Sixteen-Residue Lessons Aside: Mutants of a Nanobody Against Methionine Aminopeptidase 2(Disregard the line above, a discarded title. The document starts here.)

Mutants of a Nanobody Against Methionine Aminopeptidase 2

The target is methionine aminopeptidase 2 from a member of the Bacteroidota, an enzyme of the family that removes the first methionine from newly made proteins. The binder is a nanobody, a single antibody domain that meets its target mainly through three loops, CDR1, CDR2 and CDR3. Both chains are numbered sequentially as shown, so the nanobody numbers do not follow an antibody scheme.

Target sequence: MVDASKNILLSAISRIKGGIRINEIGHYIETEARKKGYLVIKNLGGHGLGKALHEEPFDLLNYKDPNDKRRFRKGTVVAIETFINTHSTLAIEQADGFTLLGNKGGFAVQHEHTLVVTDDKPIILTAVD

Starting nanobody: QVQLVETGGGLVQPGGSLKLSCAASGSISSFYSLGWYRQAPGKQRELVATMLRRRPPLSEDSVKGRFTISRDNAKNTVYLQMNSLKPEDTAVYYCNARPYGLPFNSYWGQGTQVTVSS

In silico complex, binder last:
Amino acid sequence: MVDASKNILLSAISRIKGGIRINEIGHYIETEARKKGYLVIKNLGGHGLGKALHEEPFDLLNYKDPNDKRRFRKGTVVAIETFINTHSTLAIEQADGFTLLGNKGGFAVQHEHTLVVTDDKPIILTAVD
Amino acid sequence: QVQLVETGGGLVQPGGSLKLSCAASGSISSFYSLGWYRQAPGKQRELVATMLRRRPPLSEDSVKGRFTISRDNAKNTVYLQMNSLKPEDTAVYYCNARPYGLPFNSYWGQGTQVTVSS
């Protein structure tokens, strides 16, 4: 499951360039997760970065919202996040203010990269080993 | 800083409908997510419906097709439309607004009782 989540993230990132629809990437993430027998968390998502830690584009989802017409824009910095789970599709906030649990339990893995959108291959800012 | 107040709960017969309202003392337009949770006696609090900032509503499977979260940013109000109510929907319903970041620092209402009984 850990390797599946990492591979889905990297493959999704390789498809990002200026002009690609945001919901196309979300659709890809869910489709690849389902092929491996996993679900995605639908009330979490990636976001833009810039002068603020969280800025536009908001709600970079792991599934397709058919009403989301936004496209990635060249030169923007975004965090792409995958939220893969075995049993759950919704995250439930716990009273401690830090913990999210899946609505049907299961095992969860989150992976994330920050990247710069280009006309071609994105520049991954967080890719270190 | 933001206070949430739920209204619209009450006693209703099975198959009936209710619409809950959650009035906020400030703007709801910039929160990460808005949500409705419920807690029945002796049970853990569960998410019922939620929506991210500008995304369509999501509902938990047991209420999907029956309950819908919505929002009116101009009135700083969150709604839960509850249709085809069943006795197992009996619970205290809580409104939730979560800012971006960690710790979550979420705002919670005091809750409104919904009782589904013949």
């Amino acid at each position: 499951m850990v390797d599946a989540s990492k591979n889905i993230l990297l493959s999704a990132i390789s498809r990002i360039k200026g002009g690609i629809r945001i919901n196309e990437i979300g659709h890809y993430i869910e489709t690849e997760a389902r092929k491996k027998g996993y679900l995605v968390i639908k009330n979490l998502g990636g976001h833009g970065l810039g002068k603020a830690l969280h800025e536009e584009p908001f709600d970079l989802l792991n599934y397709k919202d058919p009403n989301d017409k936004r496209r990635f824009r060249k030169g923007t910095v975004v965090a792409i996040e995958t939220f893969i789970n075995t049993h759950s599709t919704l995250a439930i906030e716990q009273a401690d203010g830090f913990t999210l649990l899946g609505n049907k339990g299961g095992f969860a893995v989150q992976h994330e990269h920050t990247l710069v959108v280009t006309d071609d291959k994105p520049i991954i800012l967080t890719a270190v080993d | 800083q933001v206070q949430l107040v739920e209204t619209g709960g009450g006693l209703v017969q099975p198959g009936g409908s209710l619409k809950l309202s959650c009035a906020a003392s400030g703007s709801i337009s910039s929160f990460y997510s808005l949500g409705w949770y419920r807690q029945a006696p002796g049970k853990q609090r569960e998410l019922v419906a939620t929506m991210l900032r500008r995304r369509p509503p999501l509902s938990e499977d047991s209420v999907k097709g029956r309950f819908t979260i919505s929002r009116d940013n101009a009135k700083n109000t969150v709604y839960l439309q509850m249709n085809s109510l069943k006795p197992e929907d009996t619970a205290v319903y809580y409104c939730n607004a979560r800012p971006y970041g960690l710790p979550f620092n979420s705002y919670w209402g005091q809750g409104t009782q919904v009782t589904v009984s013949s």

In the starting model, all three loops touch the target. Tyr32 in CDR1 rests on target Leu44. In CDR2, Arg55 forms salt bridges with target Asp59, Asp65 and Asp68, while Leu58 lies against Lys42, Asn43 and Leu90. In CDR3, Arg98 pairs with target Glu93, Tyr100 meets His54 and Phe58, and Phe104 sits among Glu93, Gly97, Phe98, Thr99 and Leu100. The surface is thus mixed, with greasy patches bordered by acidic residues. The structures are models, and every effect on binding described here is likewise a computed estimate, not a laboratory measurement. Each mutant is compared with the reference, meaning the best design so far.

The first mutant carries L58Y, at the end of CDR2. Leu58 touches target Lys42, Asn43 and Leu90. The L58Y substitution enhances predicted affinity for the target, and it enters the reference. Tyr58 keeps only the contact with Leu90, but the whole pose shifts, and binder Tyr32 now reaches Lys42, Asn43 and Asp59. A likely reason is that the aromatic ring suits the apolar side chain of Leu90.

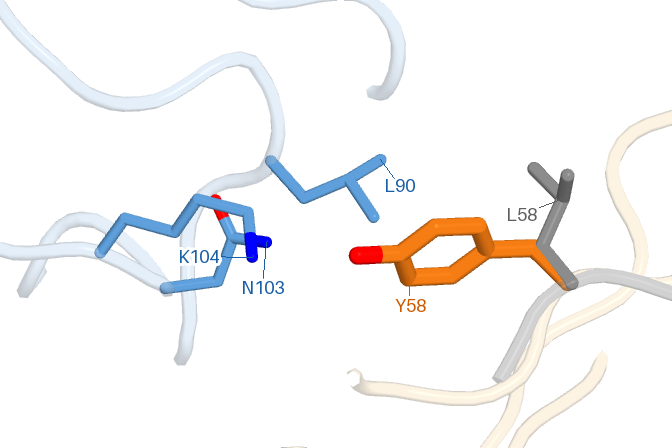
Close-up of L58Y, with the old side chain in gray, the new one in orange and target residues Leu90, Asn103 and Lys104 in blue; the old binder is laid onto the new pose. Each close-up shows one of several predicted models, with close polar atoms joined by dashes; only those that persist from model to model count as bonds in the text.

The next mutant combines L102Q and P103R in CDR3. Leu102 packs against target His47, His54 and Phe58, and Pro103 against Leu44. When the pair is introduced into the reference, binding is predicted to be greatly weakened, and the reference stands. Neither new side chain is placed with confidence, so no new contacts can be described. Polar Gln102 probably fits poorly where Leu102 met an aromatic side chain, although this pair alone cannot separate the two effects.

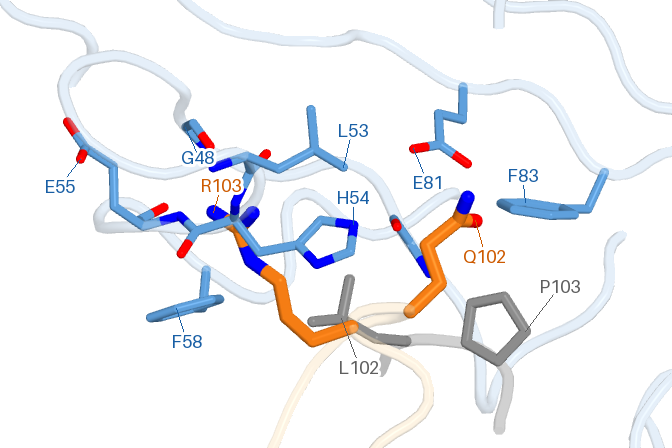
Close-up of L102Q and P103R, with target residues including Gly45, His54, Phe58 and Glu81; the variant is laid onto the earlier design's pose.

L102Q is also tested with G101T. Gly101 bonds through its backbone to the backbone of target Gly45 and to Asp59, while Leu102 has the same three partners as before. For the G101T and L102Q variant, predicted binding probably deteriorates, and by a large margin; neither replacement is kept. Again the model gives no reliable position for the new side chains. Loss of the apolar Leu102 is the element shared with the previous mutant, which makes it a reasonable suspect.

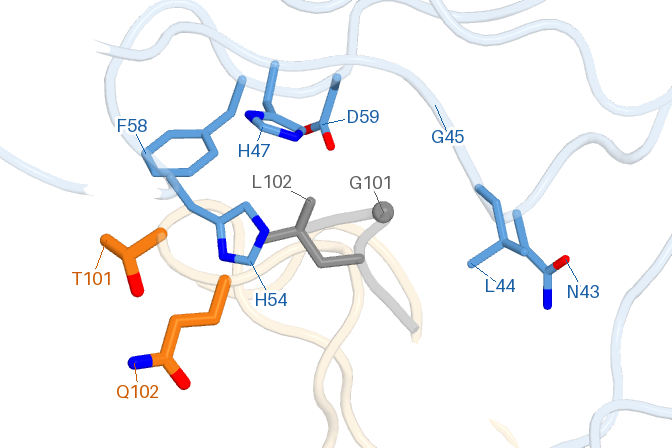
Close-up of L102Q and G101T, with target residues including Gly45, His47, His54, Phe58 and Asp59; the variant is laid onto the earlier design's pose.

The following mutant pairs Y32F in CDR1 with Y100N in CDR3. Tyr32 packs on target Asn43, Asp59 and Leu61 and hydrogen-bonds to Tyr63 and to the backbone of Lys42; Tyr100 packs on Phe58. It is Y32F with Y100N whose consequences for predicted binding are reported here: binding improves, and both replacements are carried forward. Phe32 keeps the packing but gives up both hydrogen bonds, and Asn100 still touches Phe58. The contacts do not explain the gain, nor do they show which replacement supplies it.

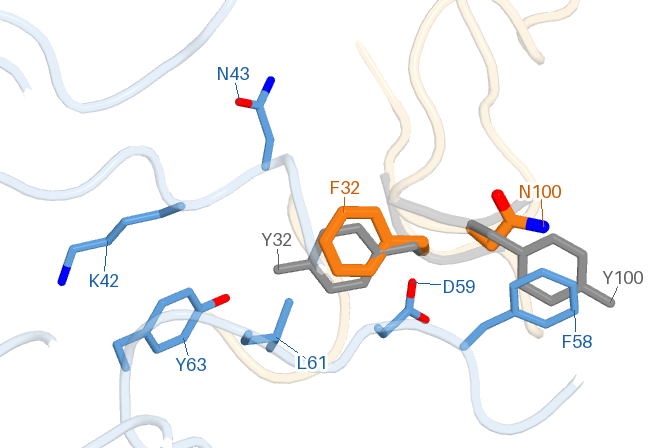
Close-up of Y32F and Y100N, with target residues Lys42, Asn43, Phe58, Asp59, Leu61 and Tyr63.

G101R and N105Q come next, both in CDR3. Gly101 hydrogen-bonds through its backbone to target Asp59, and Asn105 makes only marginal contact with Glu93. Here G101R with N105Q lowers predicted binding sharply, and the reference is unchanged. The new side chains have no dependable position in the model. Since Asn105 had little contact to lose, the bulk of Arg101 is the likelier problem, but the pair does not prove it.

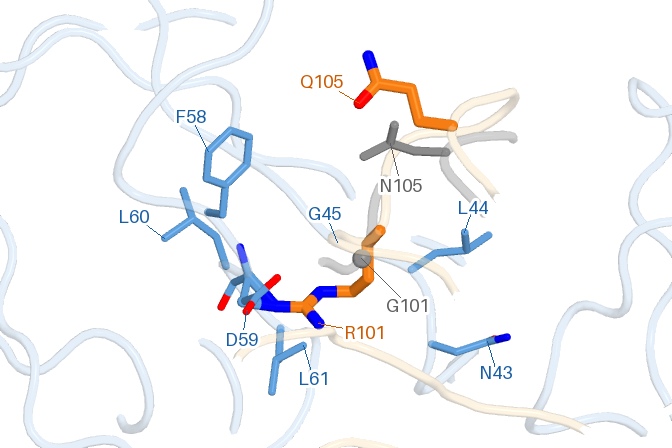
Close-up of G101R and N105Q, with target residues including Asn43, Leu44, Gly45, Phe58 and Asp59.

Another CDR3 pair is L102I and N105Y. Leu102 still packs on target His47, His54 and Phe58, and Asn105 still sits at the margin near Glu93. Computed L102I with N105Y vs. the reference; outcome flat for predicted binding, so the reference stays as it was. Ile102 retains all three partners, as expected of an apolar side chain of equal size. Tyr105 gains packing on His54, while binder Arg55 loses Tyr63 and Arg98 loses a hydrogen bond to the backbone of Asn43.

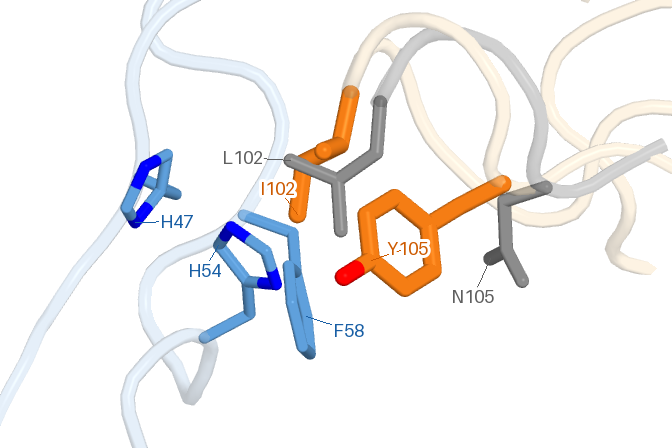
Close-up of L102I and N105Y, with target residues His47, His54 and Phe58.

The next mutant joins Y58I in CDR2 to F104T in CDR3. Tyr58 packs on target Leu90. Phe104 packs on Glu93, Gly97, Phe98, Thr99 and Leu100, and its backbone hydrogen-bonds to Glu93. The Y58I and F104T substitutions greatly reduce predicted affinity for the target, and neither is kept. Both new side chains lack a steady target contact, and binder Glu60 also loses Asn103. Small, polar Thr104 probably cannot replace the broad apolar surface of Phe104, though Y58I may share the blame.

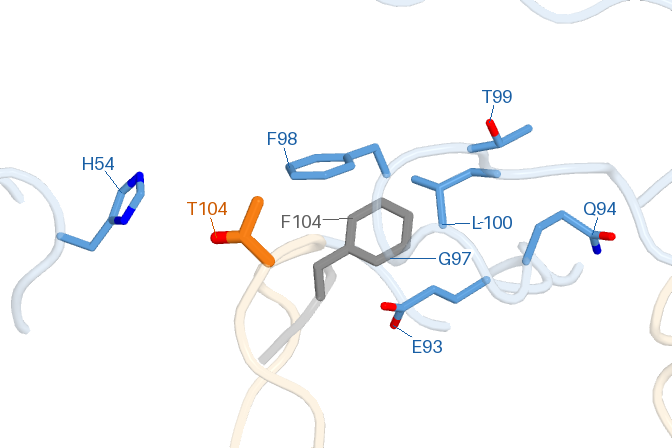
Close-up of F104T, with target residues including Glu93, Gly97, Phe98, Thr99 and Leu100.

Y58N is tested alone. Tyr58 has the same single partner, target Leu90. When Y58N is introduced into the reference, binding is predicted to be weakened, and the replacement is dropped. Asn58 scarcely reaches Leu90, and the backbone of binder Arg45 loses a hydrogen bond to Gln94. The likely reason is that a short, polar side chain is a poor partner for leucine.

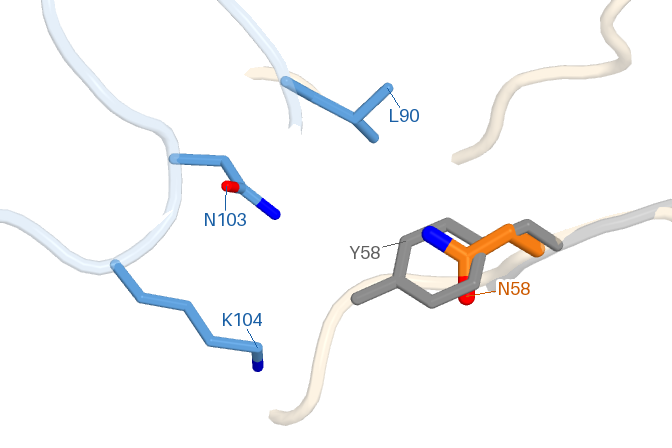
Close-up of Y58N, with target residues Leu90, Asn103 and Lys104.

G101Y is also a single replacement. Gly101 has no side chain to offer, only its backbone hydrogen bond to target Asp59. For the G101Y variant, predicted binding probably deteriorates, again by a large margin, and the reference holds. Yet Tyr101 gains contacts: it packs on Gly45, His47, His54 and Phe58 and hydrogen-bonds to both histidines. Meanwhile Asn100 loses Phe58 and Leu102 loses His47, which suggests that the large side chain crowds out its neighbors.

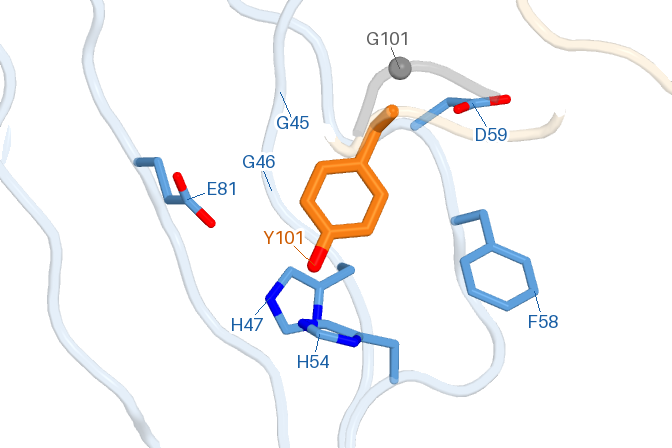
Close-up of G101Y, with target residues including Gly45, His47, His54, Phe58 and Asp59.

The next mutant brings together R54N in CDR2 and P103R in CDR3. Arg54 packs on target Asp65 and Asn67 and forms a salt bridge with Asp65; Pro103 packs on Leu44 and Leu100. It is R54N with P103R whose consequences for predicted binding are reported here: binding improves, and both enter the reference. Asn54 exchanges the salt bridge for hydrogen bonds to Asp65 and Asn67. Arg103 keeps both leucine contacts, plausibly through the apolar part of its long side chain. The gain belongs to the pair.

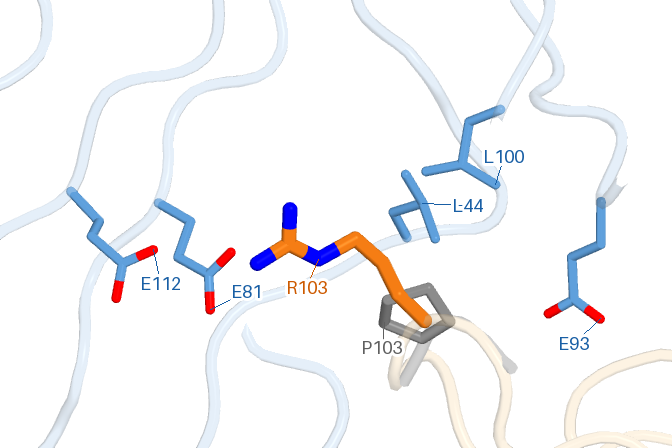
Close-up of P103R, with target residues Leu44, Glu81, Glu93, Leu100 and Glu112.

F32L returns to CDR1. Phe32 packs on target Asn43, Asp59 and Leu61. Here F32L lowers predicted binding sharply, and Phe32 remains. Leu32 touches Asn43, Leu44 and Leu61, but the pose shifts, and framework residues Gln44 and Arg45 lose contacts with Leu101, Gln94 and Ala95. Leucine is apolar too, so the missing aromatic ring is the plausible cause.

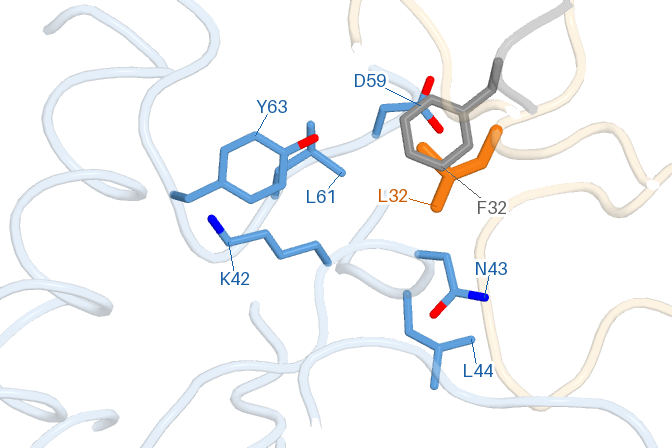
Close-up of F32L, with target residues including Asn43, Leu44, Asp59 and Leu61.

Y58L and N100Y together restore the starting residues at two positions. Tyr58 packs on target Leu90, and Asn100 on Phe58. Computed Y58L with N100Y vs. the reference; outcome strongly negative for predicted binding, and neither is adopted. Leu58 touches Lys42, Asn43 and Leu90, and Tyr100 touches His54 and Phe58, so both gain partners. The pose shifts, however, and Gln44 and Arg45 again lose contacts. The local contacts alone do not explain the result.

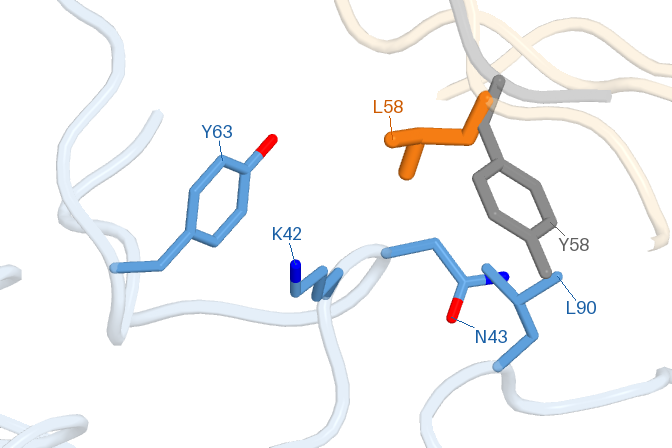
Close-up of Y58L, with target residues Lys42, Asn43, Tyr63 and Leu90; the old binder is laid onto the new pose.

Next, G101E is combined with F104L. Gly101 makes backbone hydrogen bonds to target Gly45 and Asp59, and Phe104 holds its place among Glu93, Gly97, Phe98, Thr99 and Leu100. The G101E and F104L substitutions greatly reduce predicted affinity for the target, and the reference is retained. Glu101 finds several contacts, but its negative charge lies close to that of Asp59, a probable source of repulsion. Leu104 loses Gly97 and Thr99, and binder Arg98 loses its salt bridge with Glu93. The two effects cannot be separated.

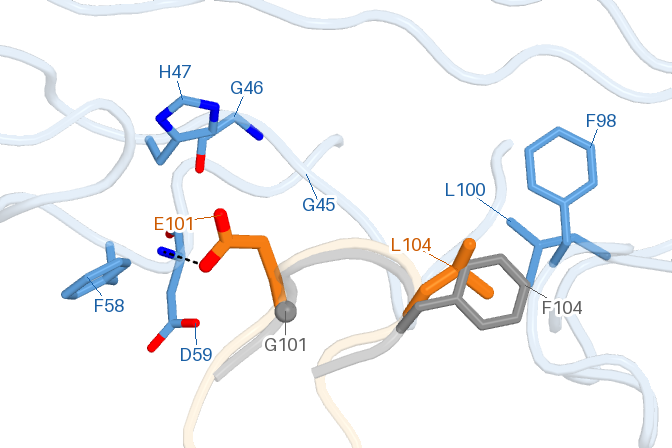
Close-up of G101E and F104L, with target residues including Gly45, Phe58, Asp59, Phe98 and Leu100.

N54H and G101T form another pair. Asn54 packs on and hydrogen-bonds to target Asp65 and Asn67; Gly101 has its backbone bonds to Gly45 and Asp59. When both are introduced into the reference, binding is predicted to be improved, and both are carried forward. His54 keeps the hydrogen bond to Asp65 and the packing on both residues. Thr101 packs on Asn43, Leu44 and Asp59, and its side chain hydrogen-bonds to Asp59 and to the backbone of Gly45. A small polar side chain plausibly suits this spot, though N54H may contribute.

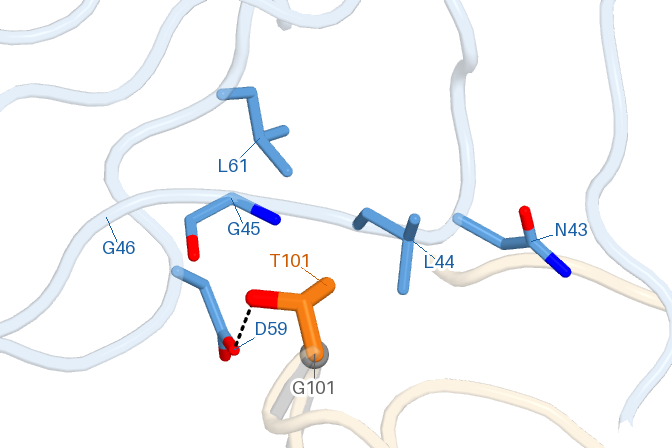
Close-up of G101T, with target residues including Asn43, Leu44, Gly45 and Asp59.

The next pair is R53K in CDR2 and F104S in CDR3. Arg53 forms a salt bridge with target Asp59, and Phe104 has its usual set of apolar and backbone contacts. For the R53K and F104S variant, predicted binding probably deteriorates, once more by a large margin, and both are rejected. Neither Lys53 nor Ser104 keeps a steady target contact. Ser104 is small and polar, so loss of the phenylalanine packing is a likely factor, but the share due to R53K is unknown.

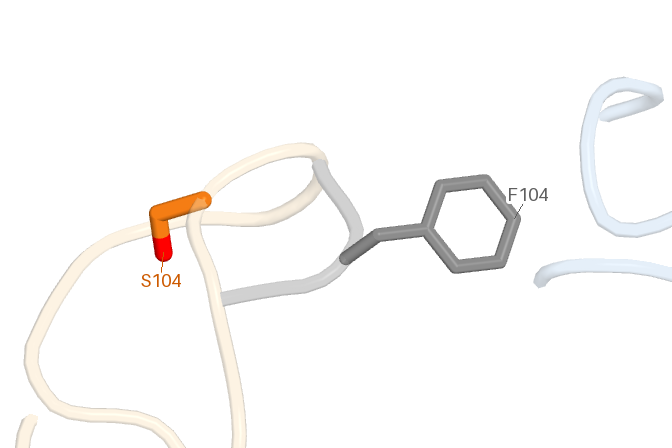
Close-up of F104S, with the old binder laid onto the new pose; no target residue is close enough to be drawn.

The last mutant is N105D, in CDR3. Asn105 only grazes target Glu93. It is N105D whose consequences for predicted binding are reported here: binding holds, and the reference is left as it was. Asp105 grazes Glu93 in the same way. A residue with so little contact probably has little influence, even when its charge changes.

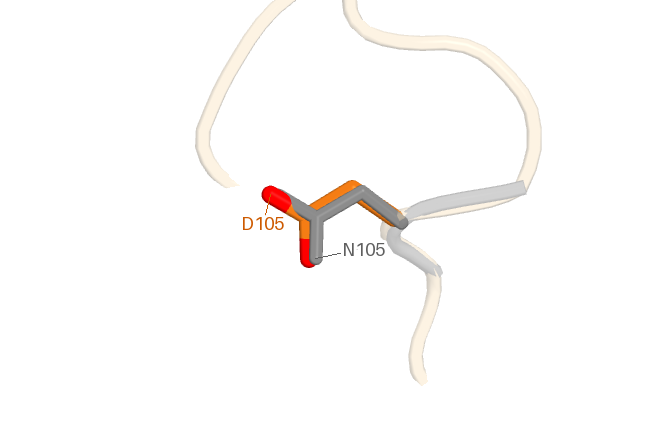
Close-up of N105D; no target residue is close enough to be drawn.

The best design overall is therefore the reference formed with N54H and G101T. Relative to the start it carries Y32F, R54H, L58Y, Y100N, G101T and P103R, and its predicted binding is far better.

Final nanobody: QVQLVETGGGLVQPGGSLKLSCAASGSISSFFSLGWYRQAPGKQRELVATMLRHRPPYSEDSVKGRFTISRDNAKNTVYLQMNSLKPEDTAVYYCNARPNTLRFNSYWGQGTQVTVSS

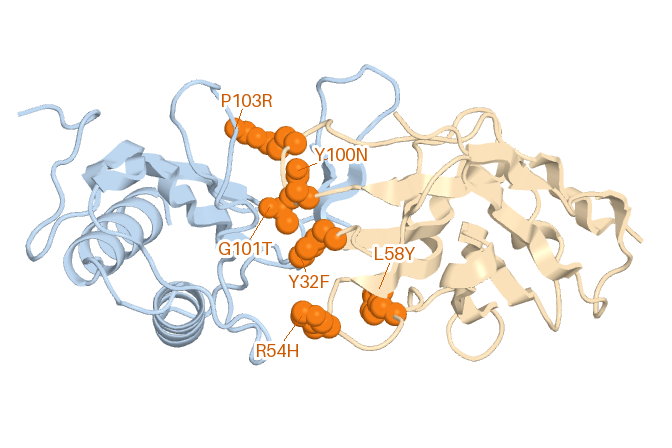
The whole final complex, with the target in pale blue, the binder in pale orange and the side chains that differ from the start as orange spheres.

What, then, does this target want from a binder? The predictions favor aromatic residues at two positions: Phe32, beside target Asn43 and Leu61, where leucine alone is much worse, and Tyr58, against Leu90, where asparagine alone is worse. They also favor an apolar residue at 102, facing His47, His54 and Phe58. Leucine and isoleucine both serve there, while glutamine appears only in pairs that fail. Phe104 seems to anchor CDR3 near Phe98 and Leu100; threonine, leucine and serine all accompany large losses, though always beside a second replacement.

Position 101 calls for something small. Glycine and threonine are accepted in good designs, tyrosine alone is much worse, and arginine and glutamate fail in pairs. Near target Asp65, position 54 favors a side chain that can hydrogen-bond, with histidine in the best design. Arg53 and Arg98 face the acidic Asp59 and Glu93, so keeping their positive charge is prudent, although neither has been tested alone. Position 105 is permissive, and 103 accepts proline or arginine. The predictions advise against polar residues in the greasy contacts, bulk at 101 and negative charge beside Asp59. They also warn against counting contacts alone, since Tyr101 gains several and still fares much worse.